# Mutating a minibinder against Escherichia coli YdeR

The starting design is a 72-residue minibinder that lays its first strand alongside the C-terminal strand of YdeR, an uncharacterized fimbrial-like protein from Escherichia coli. All structures and changes in binding described here are computed predictions, with no measurement to confirm them.

Target sequence: ADVTITVNGRVVAKPCTIQTKEANVNLGDLYTRNLQQPGSASGWHNITLSLTDCPVETSAVTAIVTGSTDNTGYYKNEGTAENIQIELRDDQDAALKNGDSKTVIVDEITRNAQFPLKARAITVNGNASQGTIEALINVIYTWQ

Starting binder: NNFKPGELLFVAYYVKDGKEFYIDIYFVEEISPTRLRFLIVYEGKEYKIEVESDKNDYKALAEAVEKFVAEQ

Co-folded model of the target and the binder:
Amino acid sequence: ADVTITVNGRVVAKPCTIQTKEANVNLGDLYTRNLQQPGSASGWHNITLSLTDCPVETSAVTAIVTGSTDNTGYYKNEGTAENIQIELRDDQDAALKNGDSKTVIVDEITRNAQFPLKARAITVNGNASQGTIEALINVIYTWQ
Amino acid sequence: NNFKPGELLFVAYYVKDGKEFYIDIYFVEEISPTRLRFLIVYEGKEYKIEVESDKNDYKALAEAVEKFVAEQ
Repeated sequence: ADVTITVNGRVVAKPCTIQTKEANVNLGDLYTRNLQQPGSASGWHNITLSLTDCPVETSAVTAIVTGSTDNTGYYKNEGTAENIQIELRDDQDAALKNGDSKTVIVDEITRNAQFPLKARAITVNGNASQGTIEALINVIYTWQ
Repeated sequence: NNFKPGELLFVAYYVKDGKEFYIDIYFVEEISPTRLRFLIVYEGKEYKIEVESDKNDYKALAEAVEKFVAEQ
């Protein structure tokens, strides 16, 4: 049985367990000849954020995604390639820019919550250089 | 949103310089409709923060957590 500890007359519920510990999106090496024109982009890479053991009273989880951005408004490349940004979207193609959020429903049987996301490299200004492509995506979770 | 004082409302997972940060964020009080006080708990230590935000927008909190992580 669960044990609830009340602080100042409040009940504090246990949160879901964060299972996805990878905050680093590594898109690998890029061939720059396909990233010369402004707005050019790589293919998508799938990224799933997962939480487990959500309490029975929790019906939904919201993830707020954050990361360093540059003047284009996309996530900054922490790798070596220049003139490259990282774009993040959910599985319905909605943008998830810095500070955006997504809500998913907790699976009633497994008590898991999953965020199927995707990321790609994009060159807003064109003329991407060769190099590595990496973004650090941080997440704040809340639940309902 | 009905934030209750002392309630654990958010948990954050951040990485900086290869170091993982697991951060618990408790609501302390609503100072005004646009100014909230939270308590960050990290590695057993408590840090009070104030953010210019209402209860429906989490962007200011996210920026404050990012600043906290950067200062560690």

Binder Val11 and Tyr13 pair through their backbones with target Tyr141 and Val139. Binder Phe10, Ala12, Tyr14 and Val65 gather around target Ile140, while binder Leu8 and Val11 rest against target Pro15 and Trp143. This design is the current lead until a variant improves on it.

## Trial 1: alanine 12 to tyrosine, tyrosine 14 to methionine

Both original residues sit in the binder's first strand and touch target Ile140. Tyr14 also contacts target Asn138 and hydrogen-bonds to target Thr66. The variant is expected to be a much weaker binder. It cannot be placed reliably on the target, so crowding by the larger Tyr12 is only a guess.

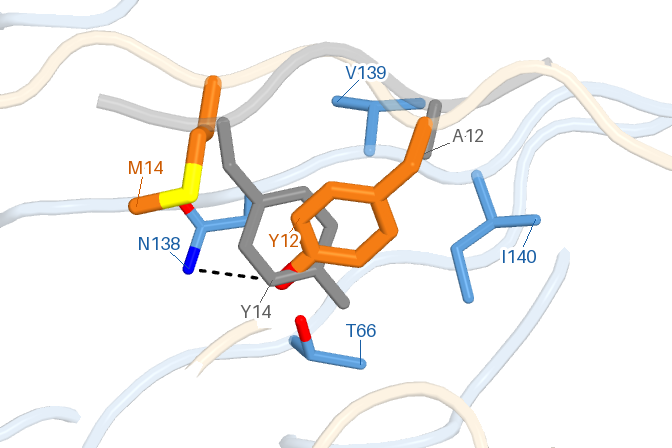
Alanine 12 to tyrosine and tyrosine 14 to methionine near target Thr66 and Ile140, with old side chains gray, new ones orange and target residues blue. In every panel, a dashed line is a polar contact in that particular model; only those that persist from model to model count as bonds in the text.

## Trial 2: tyrosine 14 to phenylalanine, glutamate 66 to isoleucine

Binder Tyr14, which bonds to target Thr66, loses its hydroxyl, and helix residue Glu66, which grazes target Ser68, becomes nonpolar. A weaker binder is expected. Phe14 still touches target Asn138 and Ile140, and Ile66 meets target Thr66, but this packing may not repay the lost hydrogen bond.

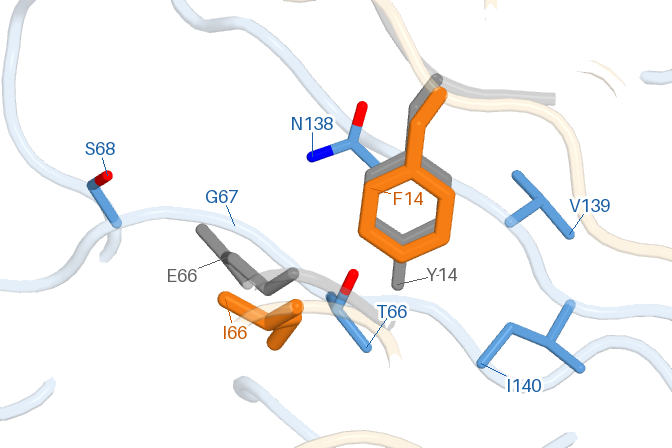
Tyrosine 14 to phenylalanine and glutamate 66 to isoleucine near target Thr66, Ser68 and Ile140.

## Trial 3: leucine 9 to proline, tyrosine 14 to leucine, threonine 34 to aspartate

Two binder loop residues change along with Tyr14: Leu9, whose backbone bonds to target Thr142, and Thr34, which has no lasting contact. This combination is expected to be a weaker binder. The binder shifts, with Pro9 meeting target Val11 and binder Leu8 leaving target Pro15 and Trp143. Proline lacks a backbone NH, which may help reposition the loop.

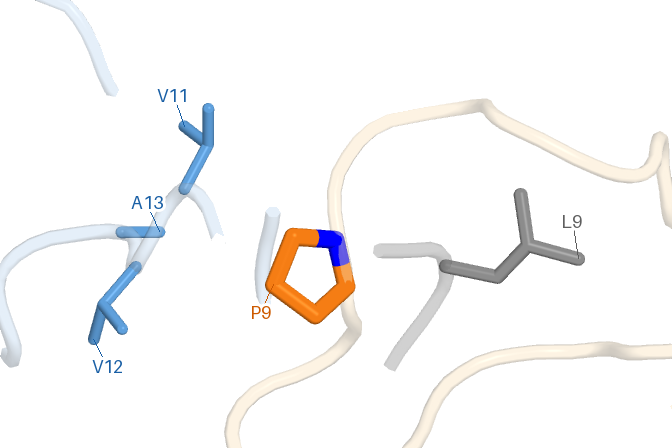
Leucine 9 to proline near target Val11, with the old binder overlaid on the new pose.

## Trial 4: lysine 4 to asparagine, phenylalanine 10 to arginine, tyrosine 14 to isoleucine

Binder Phe10 lies against target Ile140 and Thr142, Tyr14 shares the Ile140 contact, and loop residue Lys4 has no regular partner. The result is expected to be about as strong a binder as the current lead, which stays. In a shifted pose, Arg10 keeps target Thr142 and Ile14 keeps target Ile140. A new backbone bond from binder Val11 to target Thr142 may offset the losses.

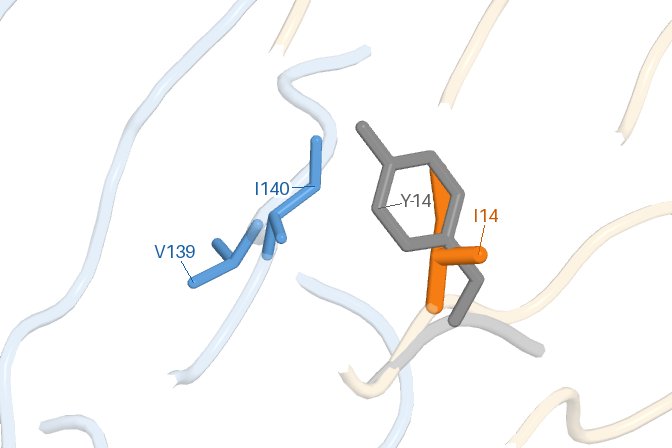
Tyrosine 14 to isoleucine near target Val139 and Ile140, with the old binder overlaid on the new pose.

## Trial 5: proline 5 to tyrosine, valine 11 to isoleucine, glutamate 20 to glutamine

Binder Val11 nestles among target Pro15, Tyr141 and Trp143. Loop residue Pro5 has no stable contact, and second-strand Glu20 brushes target Lys21. The mutant is expected to be a weaker binder. Ile11 additionally reaches target Ile18, and Tyr5 makes a backbone bond to target Arg10. However, binder Tyr13 loses its bond to the target Lys21 backbone, which may outweigh those gains.

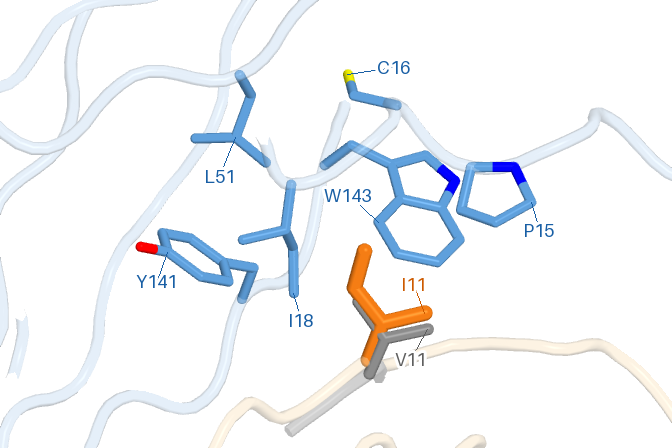
Valine 11 to isoleucine among target Pro15, Ile18, Tyr141 and Trp143.

## Trial 6: valine 15 to leucine

Val15, in the binder's first strand, bonds through its backbone to target Asn138. With leucine here, a much weaker binder is expected. No dependable pose emerges, so contacts cannot explain the drop.

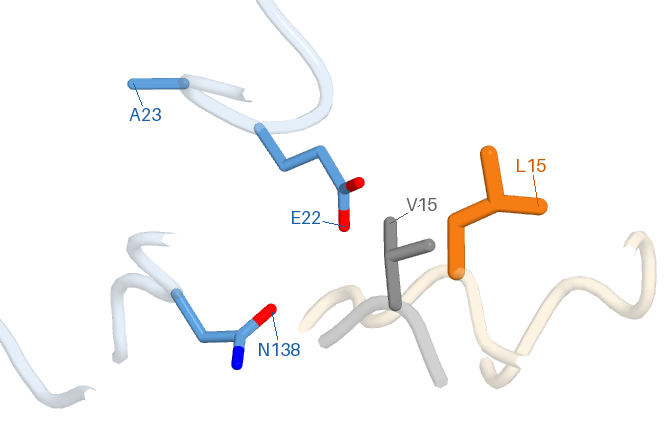
Valine 15 to leucine near target Glu22, Ala23 and Asn138.

## Trial 7: tyrosine 14 to arginine, glutamate 66 to asparagine

Binder Tyr14 spans target Thr66, Asn138 and Ile140, while Glu66 skims target Ser68. The pair of mutations is expected to give a weaker binder. Asn66 bonds to target Thr66, but Arg14 retains only target Asn138, and binder Leu8 and Val11 both leave target Pro15. Reduced nonpolar packing is a plausible cause.

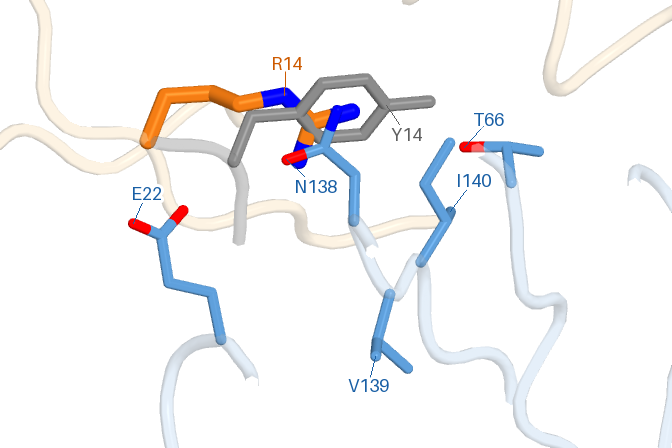
Tyrosine 14 to arginine near target Thr66, Asn138 and Ile140.

## Trial 8: phenylalanine 10 to histidine, valine 15 to leucine

Binder Phe10 covers target Ile140 and Thr142, and Val15 has its backbone bond to target Asn138. This variant is expected to be a stronger binder and becomes the current lead.

The strand pairing slides: His10 now pairs with target Trp143 and touches target Gln144, binder Ala12 pairs with target Tyr141, and Leu15 has no lasting contact. Since Leu15 alone fares badly, histidine appears to make the difference, perhaps because its polar ring favors leaving the nonpolar surface of target Ile140.

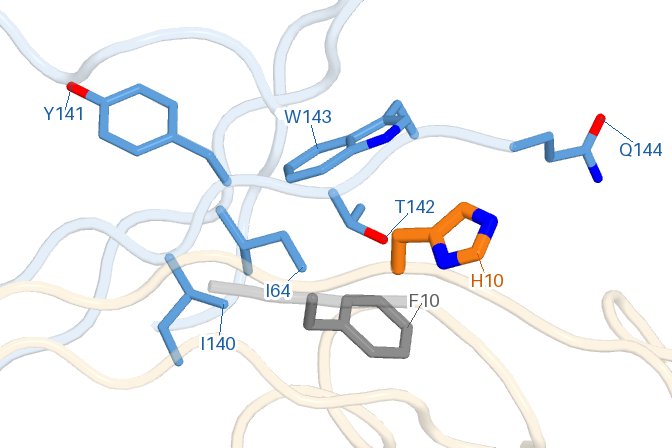
Phenylalanine 10 to histidine beside target Ile140 through Gln144.

## Trial 9: leucine 8 to asparagine, valine 11 to leucine, lysine 16 to arginine

In the current lead these residues make only glancing contacts: Leu8 with target Gln144, Val11 with target Ile140 through Trp143, and Lys16 with target Glu22. A much weaker binder is expected. Leu11 pairs with target Trp143, but Asn8 and Arg16 find no steady partners. Binder Glu7 and Leu9 release target Gln144, which may contribute, though the contacts hardly explain so large a drop.

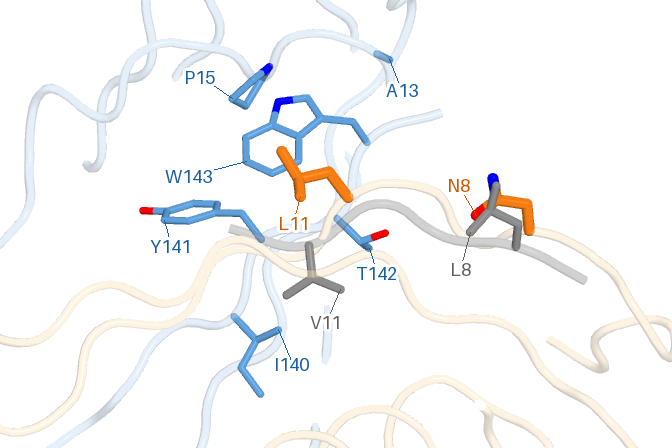
Valine 11 to leucine and leucine 8 to asparagine near target Pro15 and Trp143.

## Trial 10: lysine 59 to serine, glutamate 66 to asparagine

On the binder's helix, Lys59 touches target Gly99, while Glu66 now bonds to target Thr66 and leans on it and target Ile140. The variant is expected to be a weaker binder, though with some doubt, and is set aside. Ser59 keeps its contact and Asn66 keeps the hydrogen bond, so the packing lost by the shorter asparagine may be the cost.

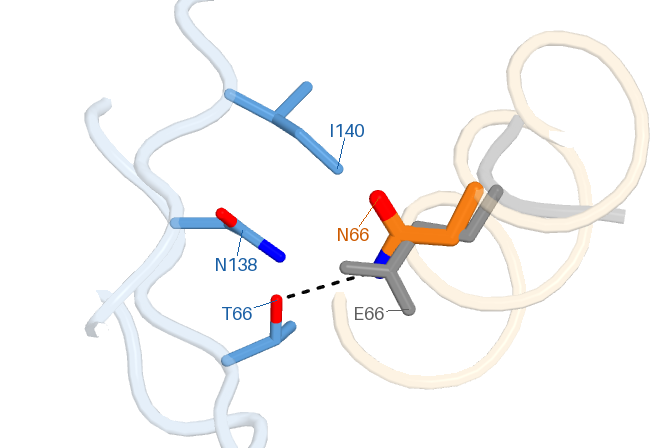
Glutamate 66 to asparagine near target Thr66, Asn138 and Ile140.

## Trial 11: histidine 10 to phenylalanine, tyrosine 14 to leucine

Binder His10 engages target Thr142, Trp143 and Gln144, and Tyr14 now rests on target Lys21. This design is expected to be a much weaker binder. Phe10 returns to target Ile140, Leu14 meets target Asn138, and binder Ala12 unpairs from target Tyr141. Phenylalanine may pull the strand back toward its earlier alignment, although the two mutations are not separated here.

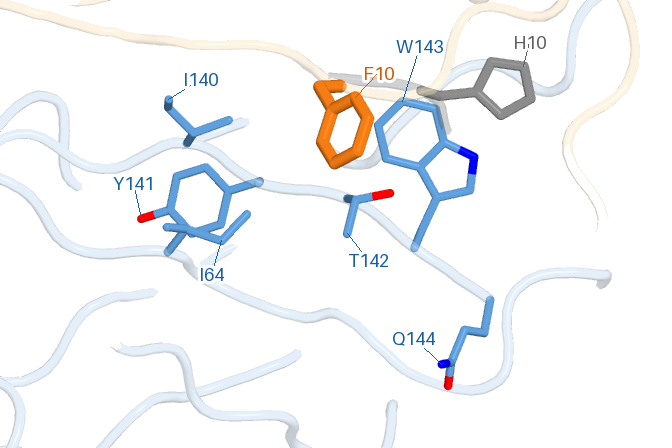
Histidine 10 to phenylalanine near target Ile64, Ile140, Thr142 and Trp143.

## Trial 12: alanine 64 to valine

Ala64 sits in the binder's helix without a persistent target contact. The valine version is expected to be a stronger binder and takes over as the current lead. Val64 also stays off the target, but binder Leu61 gains target Thr142 while binder Ala62 leaves target Ile64. The larger side chain may adjust how the helix sits, as no direct contact explains the gain.

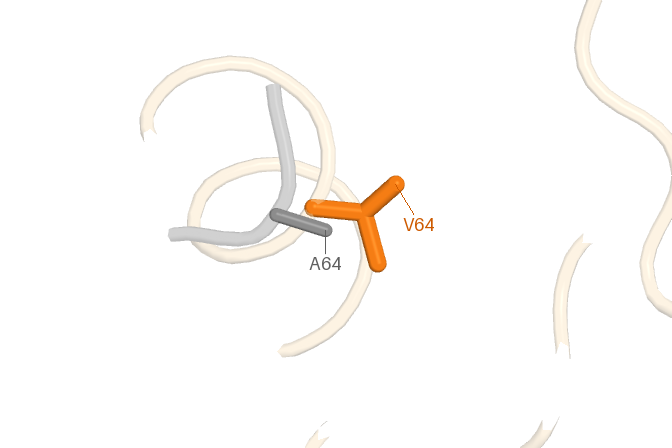
Alanine 64 to valine, with no target residue close enough to draw.

## Trial 13: tyrosine 22 to leucine

Tyr22, in the binder's second strand, lies against target Pro15. A binder of similar strength is expected, so the current lead keeps tyrosine. Leu22 makes the same contact, suggesting that it needs no aromatic ring.

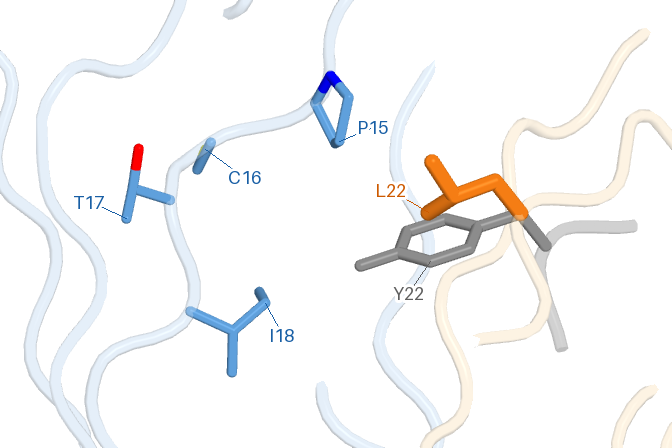
Tyrosine 22 to leucine near target Pro15 and Ile18.

## Trial 14: leucine 8 to proline, leucine 9 to proline, glutamate 66 to leucine

In the binder's loop, Leu8 grazes target Gln144 and Leu9 rests against it. Helix residue Glu66 contacts target Thr66 and Ile140. The triple mutant is expected to be a stronger binder, and all three mutations enter the current lead.

The pose shifts again. The Pro8 backbone bonds to target Gln144, Pro9 makes only light contact, and binder Val11 replaces His10 in pairing with target Trp143. Leu66 gives up the hydrogen bond but stays on target Ile140. The prolines may stiffen the loop, and leucine suits a nonpolar partner, but no mutation is isolated. Pro9 also appears in the unsuccessful trial 3, so context may matter.

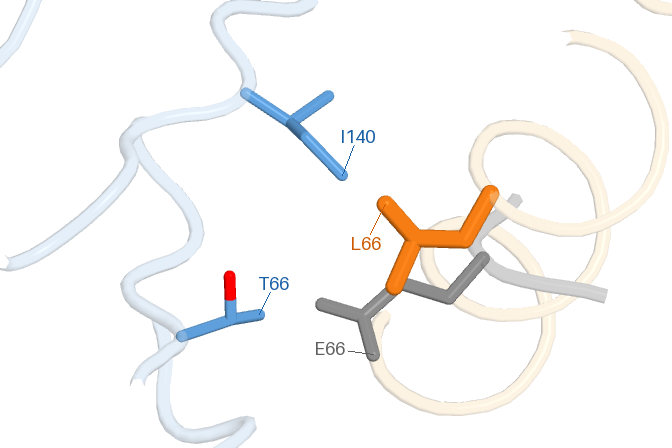
Glutamate 66 to leucine near target Thr66 and Ile140.

## Trial 15: valine 11 to tryptophan, tyrosine 13 to leucine, leucine 61 to tyrosine

Binder Val11 pairs with target Trp143, Tyr13 sits among target Ile18, Lys21, Tyr141 and Trp143, and helix residue Leu61 skims target Ile64 and Thr142. The result is expected to be a much weaker binder. As the binder moves, Trp11 reaches target Arg10 and Val12 but loses its strand pairing, Leu13 loses packing against target Lys21 and Tyr141, and Tyr61 remains peripheral. Tryptophan may be too bulky here, and leucine too small to replace the ring.

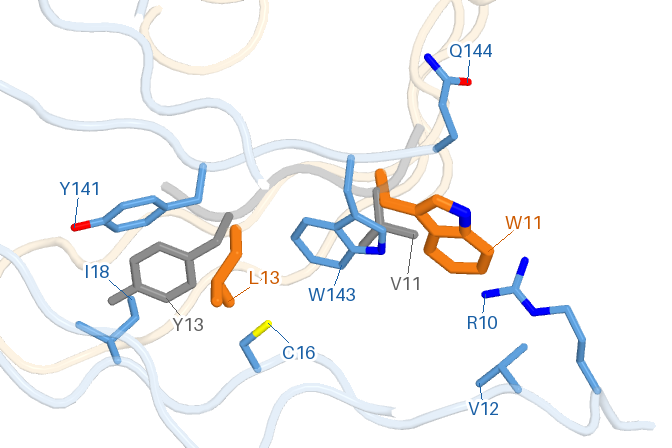
Tyrosine 13 to leucine and valine 11 to tryptophan near target Arg10, Ile18, Tyr141 and Trp143.

## The final design and what YdeR wants

The best design comes from trial 14 and is expected to be a much stronger binder than the start. It carries Pro8, Pro9, His10, Leu15, Val64 and Leu66, and its interface is modelled with confidence.

Final binder: NNFKPGEPPHVAYYLKDGKEFYIDIYFVEEISPTRLRFLIVYEGKEYKIEVESDKNDYKALAEVVLKFVAEQ

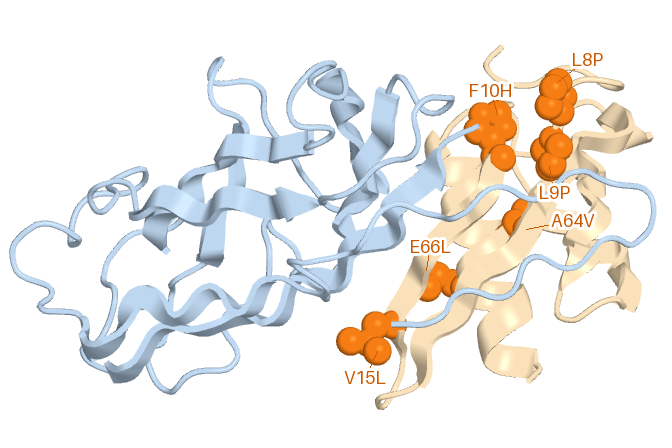
The final complex, with the target pale blue, the binder pale orange and side chains that differ from the start as orange spheres.

The predictions favor a binder strand that pairs with target Tyr141 and Trp143. It carries a compact valine at binder position 11 and a tyrosine at 13 that reaches target Ile18 and Lys21. With Leu15 present, histidine is preferred over phenylalanine at 10, and the preceding proline loop meets target Gln144.

Nonpolar cover is favored too: binder Tyr14, Val65 and Leu66 on target Ile140, binder Tyr58 and Ala62 on target Ile64, and tyrosine or leucine at binder position 22 on target Pro15. Valine at binder position 64 seems to help indirectly. Salt bridges join binder Glu20 to target Lys21 and binder Lys59 to target Asp100.

The predictions disfavor Leu15 alongside Phe10, and variants that enlarge binder positions 11 or 12 or shrink 13. No variant replacing binder Tyr14 improves on the lead. Apart from Leu15, these cautions come from combined mutations, so they hold less firmly for any single position.